The target was a DUF2218 domain-containing protein from Alphaproteobacteria.

Target sequence: MARSEARVAIESPARYLGQLCKHFAHRLPVTQEPGHGAIAFPMGLCLLEAEGGVLLLRAEAEDAAALEQVQEVVSRHLMRFSFRTPPEIAWVALGAA

Starting nanobody (VHH), numbered sequentially: QVQLVESGGGLVQPGGSLRLSCAASGRSSSFLSNRAMAWFRQAPGQGLEAVATIYDSGSLRYYADSVKGRFTISRDNSKNTLYLQMNSLRAEDTAVYYCAASDRDSYYMDYWGQGTLVTVSS

Modelled complex:
Amino acid sequence: MARSEARVAIESPARYLGQLCKHFAHRLPVTQEPGHGAIAFPMGLCLLEAEGGVLLLRAEAEDAAALEQVQEVVSRHLMRFSFRTPPEIAWVALGAA
Amino acid sequence: QVQLVESGGGLVQPGGSLRLSCAASGRSSSFLSNRAMAWFRQAPGQGLEAVATIYDSGSLRYYADSVKGRFTISRDNSKNTLYLQMNSLRAEDTAVYYCAASDRDSYYMDYWGQGTLVTVSS
Repeated sequence: MARSEARVAIESPARYLGQLCKHFAHRLPVTQEPGHGAIAFPMGLCLLEAEGGVLLLRAEAEDAAALEQVQEVVSRHLMRFSFRTPPEIAWVALGAA
Repeated sequence: QVQLVESGGGLVQPGGSLRLSCAASGRSSSFLSNRAMAWFRQAPGQGLEAVATIYDSGSLRYYADSVKGRFTISRDNSKNTLYLQMNSLRAEDTAVYYCAASDRDSYYMDYWGQGTLVTVSS
């Protein structure tokens, strides 16, 4: 099991959470609640939370290569949706703590 | 081509249990082993709702909040079969339940079953 997170400083984080979830909802298992979401990609899971000026992304996968694929697909789509004010997205591994 | 076939649906009282099965046919017994599998449901007059997802080894699983703690997704790759154990059933669980699988290197669910009806009613 491999896990990581990215704390993305972004204006209107709930709007981007909704946009990400809606984009994948008719293609993948997606759940969405106010300020909280999950996207189940074929290679791994991404959990989303919106709080204040932060979009919190948490990725989980069965191995590191699959984890990188989840990180890449989520980052790519967030960058596309936020093209006018692109955020910095930095994924930090969540070790066995 | 591969066909996913659900079974195990039926009529059950609130608080009861059912176990759904999904088998892949028309391909080798290894068809499911490298694929994410999922259950979806559609209640009358509603859109399609994701219920649960399970990954290749079964060590990573995801559940919709509405079923968390009541439903358990599992897989047996040697039998090429996906399961959904549904406990503490409620009237709002009434729906047609669909099994789905992803293709390799796909970002969406490529294979779908025909569905099995679950009715939770007195």

All structures and binding effects here were computed, not measured.

## Mutant 1: Y55E/D56S

In the binder's CDR2, Y55 hydrogen-bonded to the backbone of target F41 and G44 and lay against target P42, M43, G44 and E62. Binder D56 sat near the like charge of that E62. The pair of swaps seemed to hurt predicted binding badly, so the starting design remained the baseline. No reliable pose emerged, but I suspect that replacing a well-packed ring with an acid beside target E62 was costly.

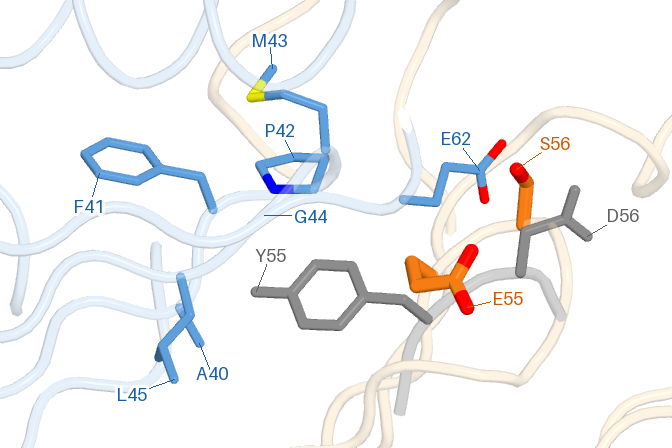
Y55E/D56S, with old side chains in gray, new ones in orange, and target residues A40 to L45 and E62 in blue. Dashes in these pictures mark polar contacts in a single prediction; the description keeps to bonds found in a majority of the models.

## Mutant 2: Y55F

This swap kept the ring lying along target P42 to G44 and removed only its hydroxyl. The edited binder was predicted to bind less strongly. It could not be placed with confidence, though the loss suggested that hydrogen bonding to the target backbone mattered.

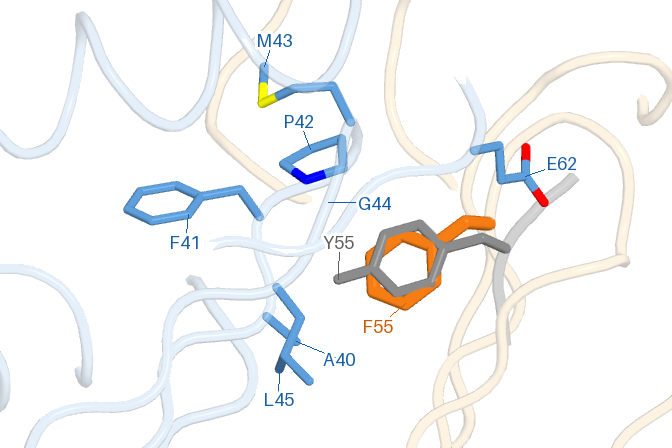
Y55F beside target F41 to G44 and E62.

## Mutant 3: M109F

M109, in CDR3, made a backbone-to-backbone hydrogen bond with target R27 and rested on target P29. In this binder, M109F reduced predicted binding. The pose was uncertain; perhaps a rigid ring fitted poorly where flexible methionine had let the backbones meet.

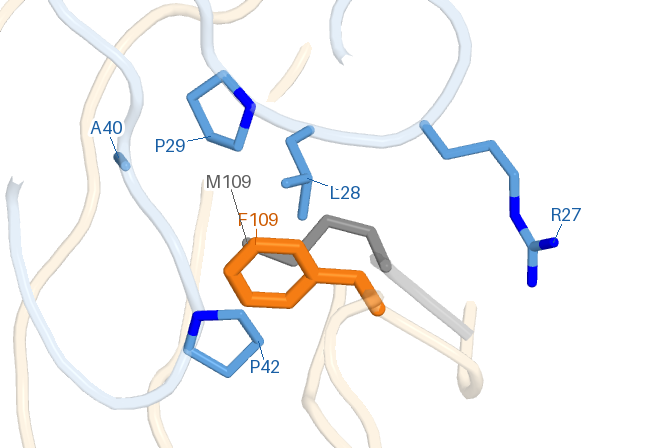
M109F near target R27, L28 and P29.

## Mutant 4: Y55L

Leucine replaced the tyrosine that both covered and hydrogen-bonded the target's F41 to G44 turn. With Y55L, the target was expected to be held far more weakly. There was no dependable structure, but leucine offers neither a flat ring nor a side-chain donor, which may be why it fared worse than phenylalanine.

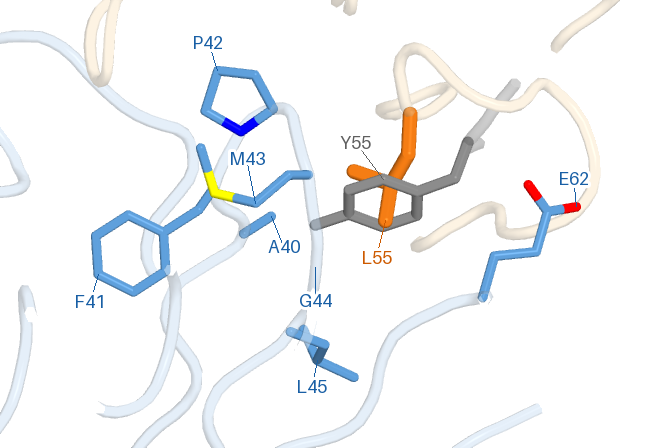
Y55L beside target F41 to G44 and E62.

## Mutant 5: L60Y/M109F

CDR2's L60 nestled against target M1, E60 and A61, while binder M109 met target R27 and P29. Changing both seemed to hurt modelled binding severely and left no trustworthy pose. The drop exceeded that of M109F alone, so tyrosine probably added a penalty of its own, perhaps through bulk.

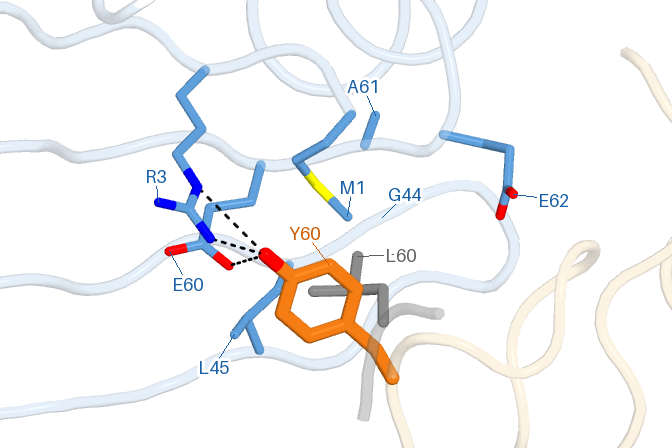
L60Y near target M1, E60 and A61.

## Mutant 6: S59K/Y62F

In CDR2, S59 hydrogen-bonded to target E62, and Y62 hydrogen-bonded to target T31 while covering target T31, A38, L45 and L47. The mutant was predicted to bind about as strongly as the baseline and was not kept.

F62 lost the hydrogen bond and the contact with target L47. K59 held target E62 through a backbone hydrogen bond, and binder L60 gained one too, so losses and gains may have cancelled.

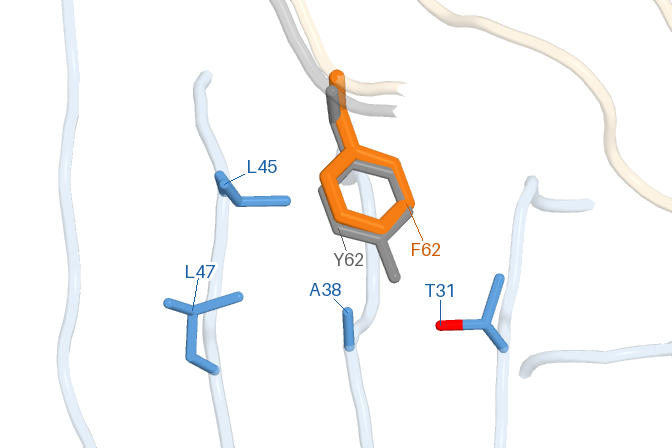
Y62F against target T31, A38, L45 and L47.

## Mutant 7: Y108R

Y108, in CDR3, leaned on target R27. Y108R boosted predicted binding greatly, and this mutant became the baseline. R108 simply leaned on the same residue. The contacts did not explain the gain, especially as both side chains are positive.

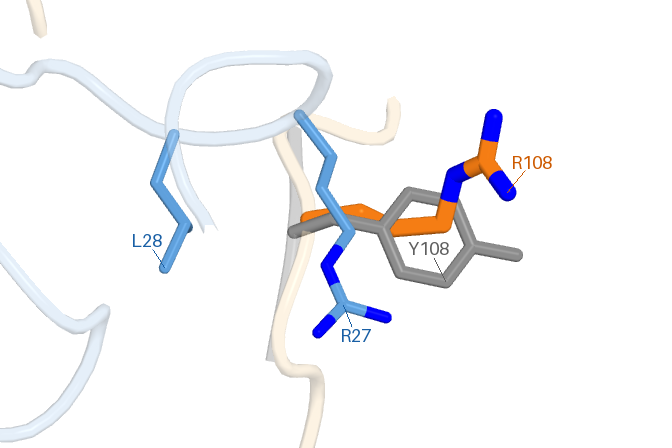
Y108R beside target R27 and L28.

## Mutant 8: Y55W/Y107E/R108Y

Binder Y55 held the target's F41 to G44 turn, CDR3's Y107 touched target F41, M43 and V73, and binder R108 lay on target R27. With all three swaps, the target was expected to be held more tightly, and they were carried forward.

W55 hydrogen-bonded to the backbone of target F41 and P42, and its larger ring reached target A40 and L45. E107 formed a salt bridge with target R76, and Y108 stayed on target R27. The indole or the salt bridge could have supplied the gain, but this mutant did not separate them.

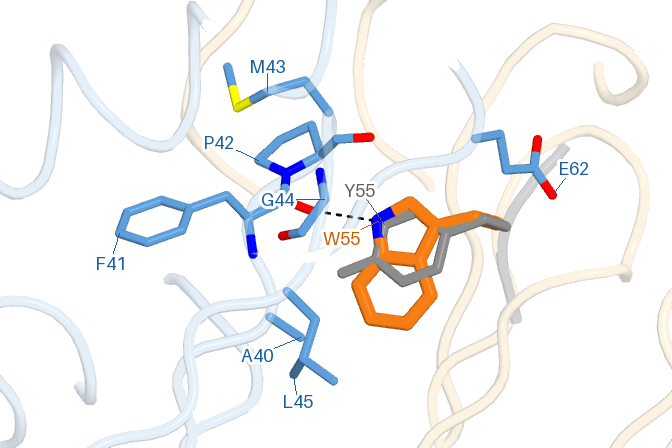
Y55W against target A40 to L45 and E62.

## Mutant 9: T53W/E107D

CDR2's T53 sat against target A40, and binder E107 paired with target R76. The T53W/E107D change seemed to hurt computed binding a great deal.

The shorter D107 lost the salt bridge and only grazed the target. W53 spread over target P29, T31 and A40, while binder Y62 lost its hydrogen bond to that T31. Crowding, the missing charge pair or both may have been responsible.

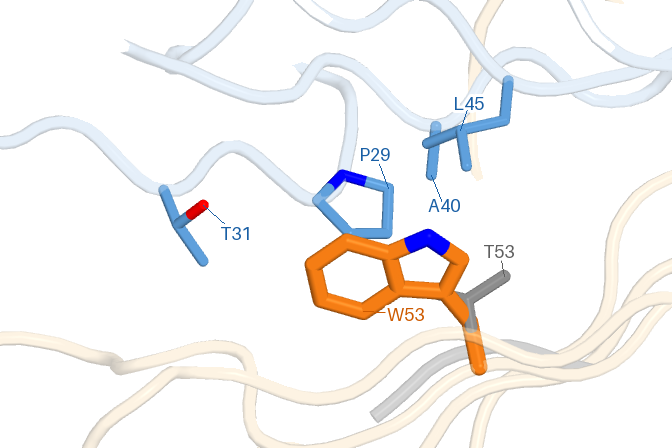
T53W among target P29, T31, A40 and L45.

## Mutant 10: D56P

Binder D56 still placed a negative charge near target E62. With proline there, the binder was predicted to bind more strongly, and D56P joined the baseline. P56 made only glancing contact with target E62, so the benefit probably came from relieving repulsion or stiffening CDR2.

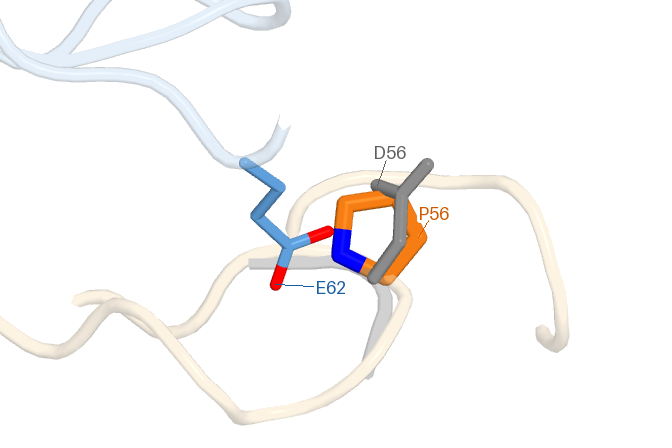
D56P beside target E62.

## Mutant 11: W55Y/S106G

Binder W55 covered target A40, M43, G44, L45 and E62, whereas CDR3's S106 just brushed target P42. Together, the swaps reduced predicted binding. Y55 hydrogen-bonded to the backbone of target F41 and G44 but no longer reached target A40, and G106 remained marginal. The smaller ring was the likelier culprit.

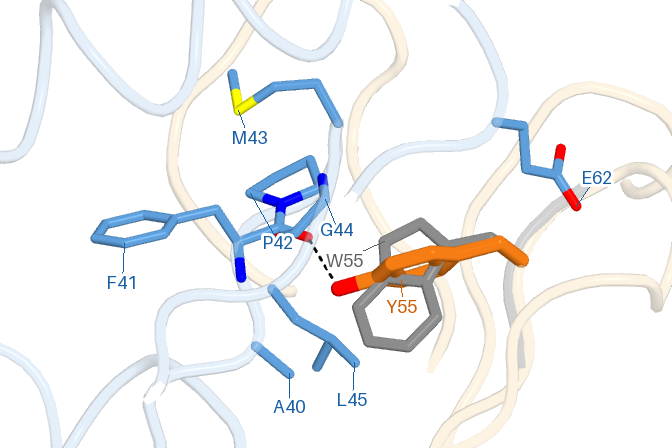
W55Y against target A40 to L45 and E62.

## Mutant 12: L60N/Y108Q

Binder L60 contacted target M1, E60 and A61, and in this baseline Y108 both touched and hydrogen-bonded target R27. With L60N/Y108Q, the target was expected to be held more weakly.

N60 retained only target M1, Q108 lost the hydrogen bond, and binder G58 and S59 lost theirs to target E62. Leucine may have been bracing that part of CDR2, although either swap could have contributed.

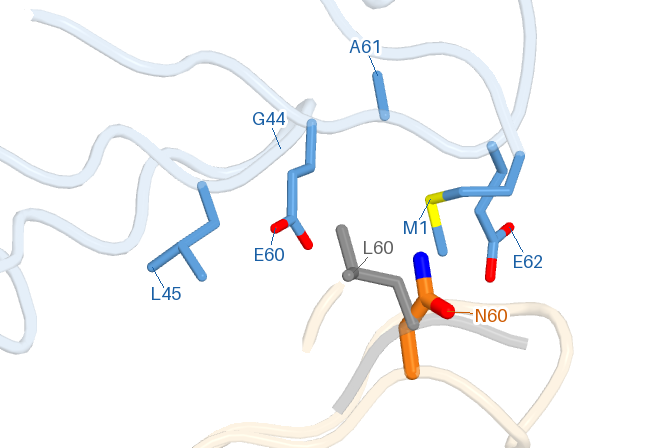
L60N near target M1 and E60 to E62.

## Mutant 13: T53D/S57K/S106G

Binder T53 touched target A40, S57 bonded to target E62 through backbone and side chain, and S106 skimmed target P42. This combination seemed to hurt predicted binding heavily, and no convincing pose was found. Burying an acid or disturbing the serine's bonds would be plausible causes, but neither was isolated.

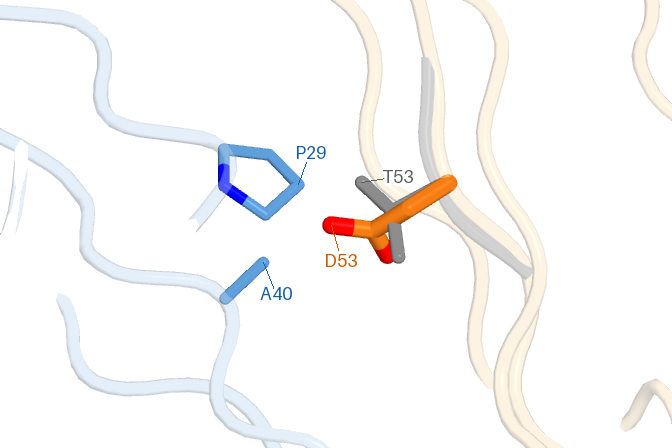
T53D near target P29 and A40, with the mutant laid onto the earlier design's pose.

## Mutant 14: A36V/W55N

CDR1's A36 rested on target P42, part of the turn held by binder W55. The edited binder was predicted to bind far less strongly. Its placement was unreliable; asparagine presumably gave up the ring's broad packing, and valine may have crowded the turn.

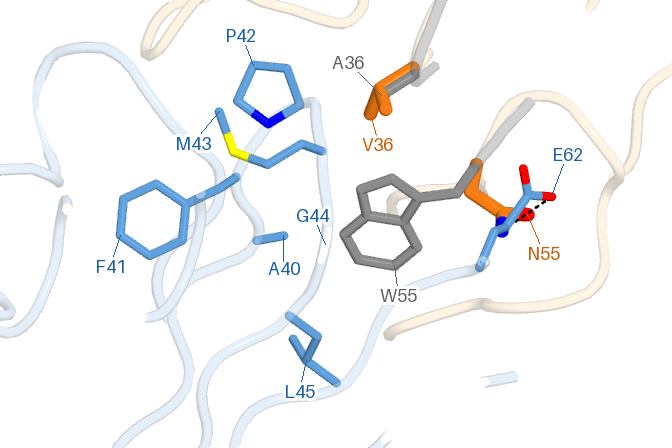
A36V/W55N around target A40 to L45 and E62.

## Mutant 15: W55Y

Here the tryptophan spanning target A40 to L45 was changed alone. W55Y sharply reduced predicted binding. Y55 still bonded to the target backbone but missed target A40 and L45, supporting the value of the larger ring. The milder loss with W55Y/S106G hinted that glycine had compensated somewhat, though its own contacts did not show how.

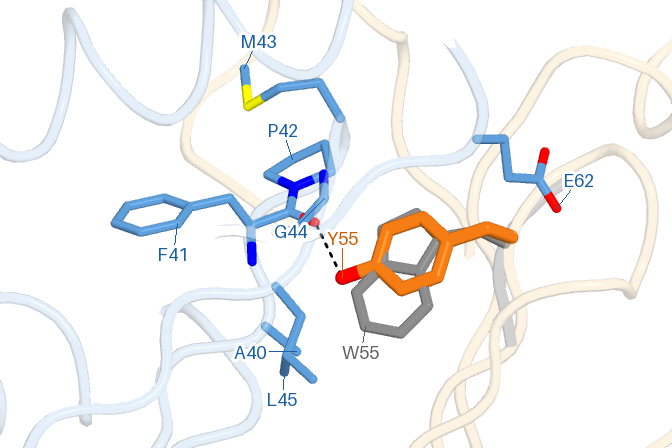
W55Y beside target A40 to L45 and E62.

## Mutant 16: E107Y/Y108R

Binder E107 touched target V73 and paired with target R76, while Y108 hydrogen-bonded to target R27. With E107Y/Y108R, the target was expected to be held more tightly, making this the baseline.

Y107 traded the salt bridge for a hydrophobic patch of target F41, P42, M43 and V73. R108 lay against target R27 despite the like charge, and binder M109 picked up target L28. The extra packing may have helped, but Y108R had already done well alone and could account for the gain.

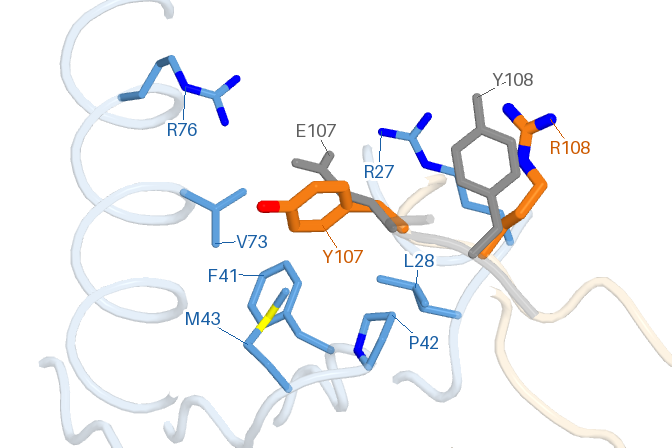
E107Y/Y108R near target R27, F41 to M43, V73 and R76.

## Mutant 17: S59H

Binder S59 hydrogen-bonded to target E62 through both backbone and side chain. S59H seemed to do essentially nothing to predicted binding and was not kept. H59 only grazed target M1 and E62, and binder G58 also lost its bond to that glutamate. Those bonds were apparently dispensable, perhaps because binder S57 still held it.

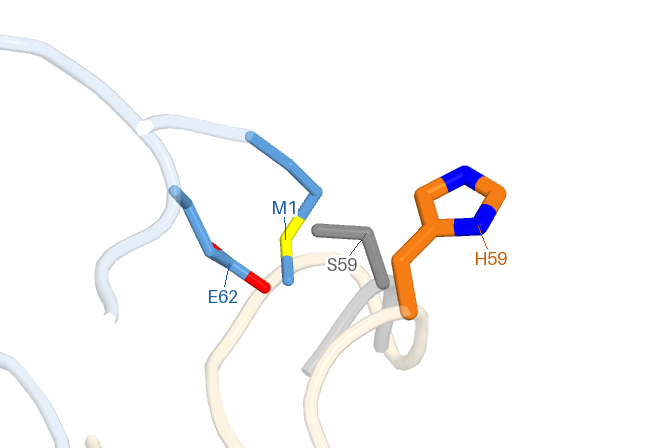
S59H near target M1 and E62.

## Mutant 18: L60V

L60 was still the binder's contact with target M1, E60 and A61. With valine there, it was predicted to bind much less strongly. No reliable pose showed why, but a shorter, beta-branched side chain might fail to reach that patch or distort CDR2.

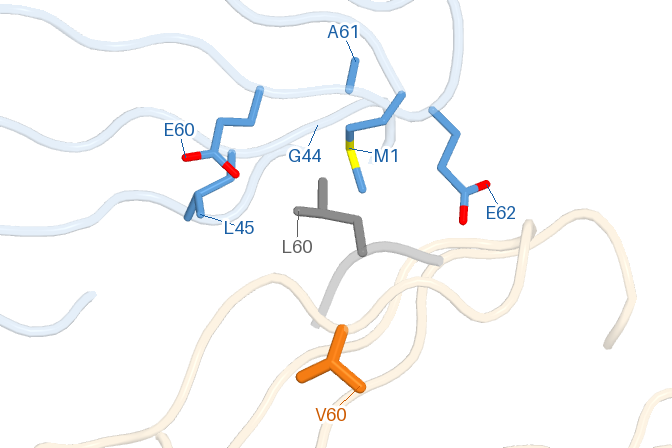
L60V near target M1, E60 and A61, with the mutant laid onto the earlier design's pose.

## Mutant 19: L60R

Arginine replaced the same leucine beside target M1, E60 and A61. L60R greatly reduced predicted binding, so the baseline stood. The pose was again uncertain. Despite the nearby acids, this spot probably valued leucine's shape and hydrophobicity over an opposite charge.

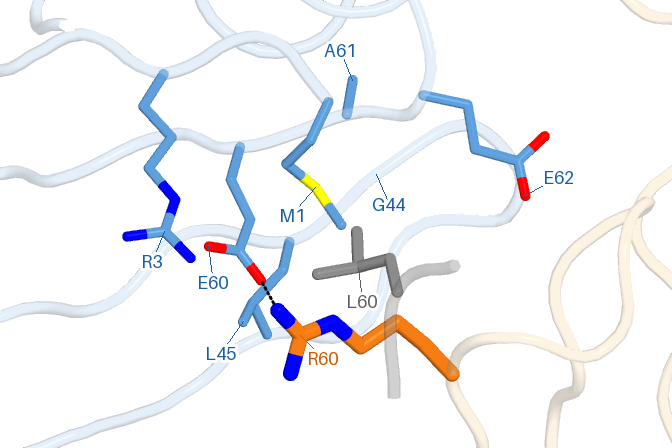
L60R near target M1, R3 and E60 to E62.

## What the predictions favored

The best design was mutant 16, which differed from the start by Y55W/D56P/Y108R. It was predicted to bind far better than the start, with a confidently modelled interface.

Final sequence: QVQLVESGGGLVQPGGSLRLSCAASGRSSSFLSNRAMAWFRQAPGQGLEAVATIWPSGSLRYYADSVKGRFTISRDNSKNTLYLQMNSLRAEDTAVYYCAASDRDSYRMDYWGQGTLVTVSS

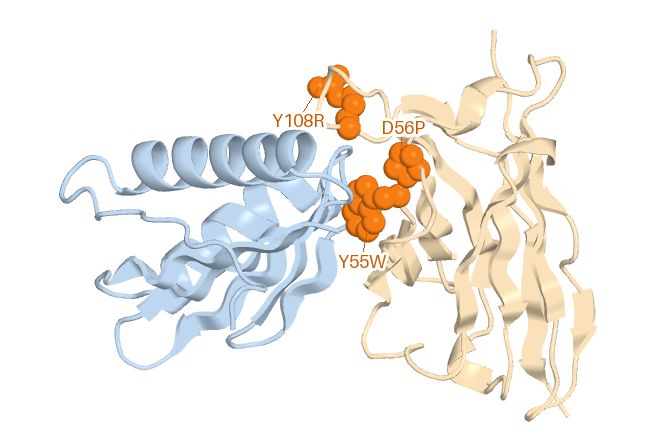
The final complex, with the target in pale blue, the binder in pale orange, and Y55W/D56P/Y108R as orange spheres.

In CDR2, the predictions favored a large aromatic hydrogen-bond donor at 55, ideally tryptophan, against the target's F41 to G44 turn. They preferred proline to aspartate at 56, near target E62, and leucine at 60 against target M1, E60 and A61. Binder position 59 was tolerant. Small residues at 36 and 53 and serine at 57 looked worth keeping, though they were only changed in combinations.

In CDR3, they favored arginine at 108 beside target R27 and methionine at 109 over target P29. Both tyrosine on the hydrophobic patch and glutamate paired with target R76 appeared at 107 in improved designs. The swaps to avoid, by these predictions, were a smaller or nonaromatic residue at 55, phenylalanine at 109, and valine or arginine at 60, probably along with tyrosine and asparagine there.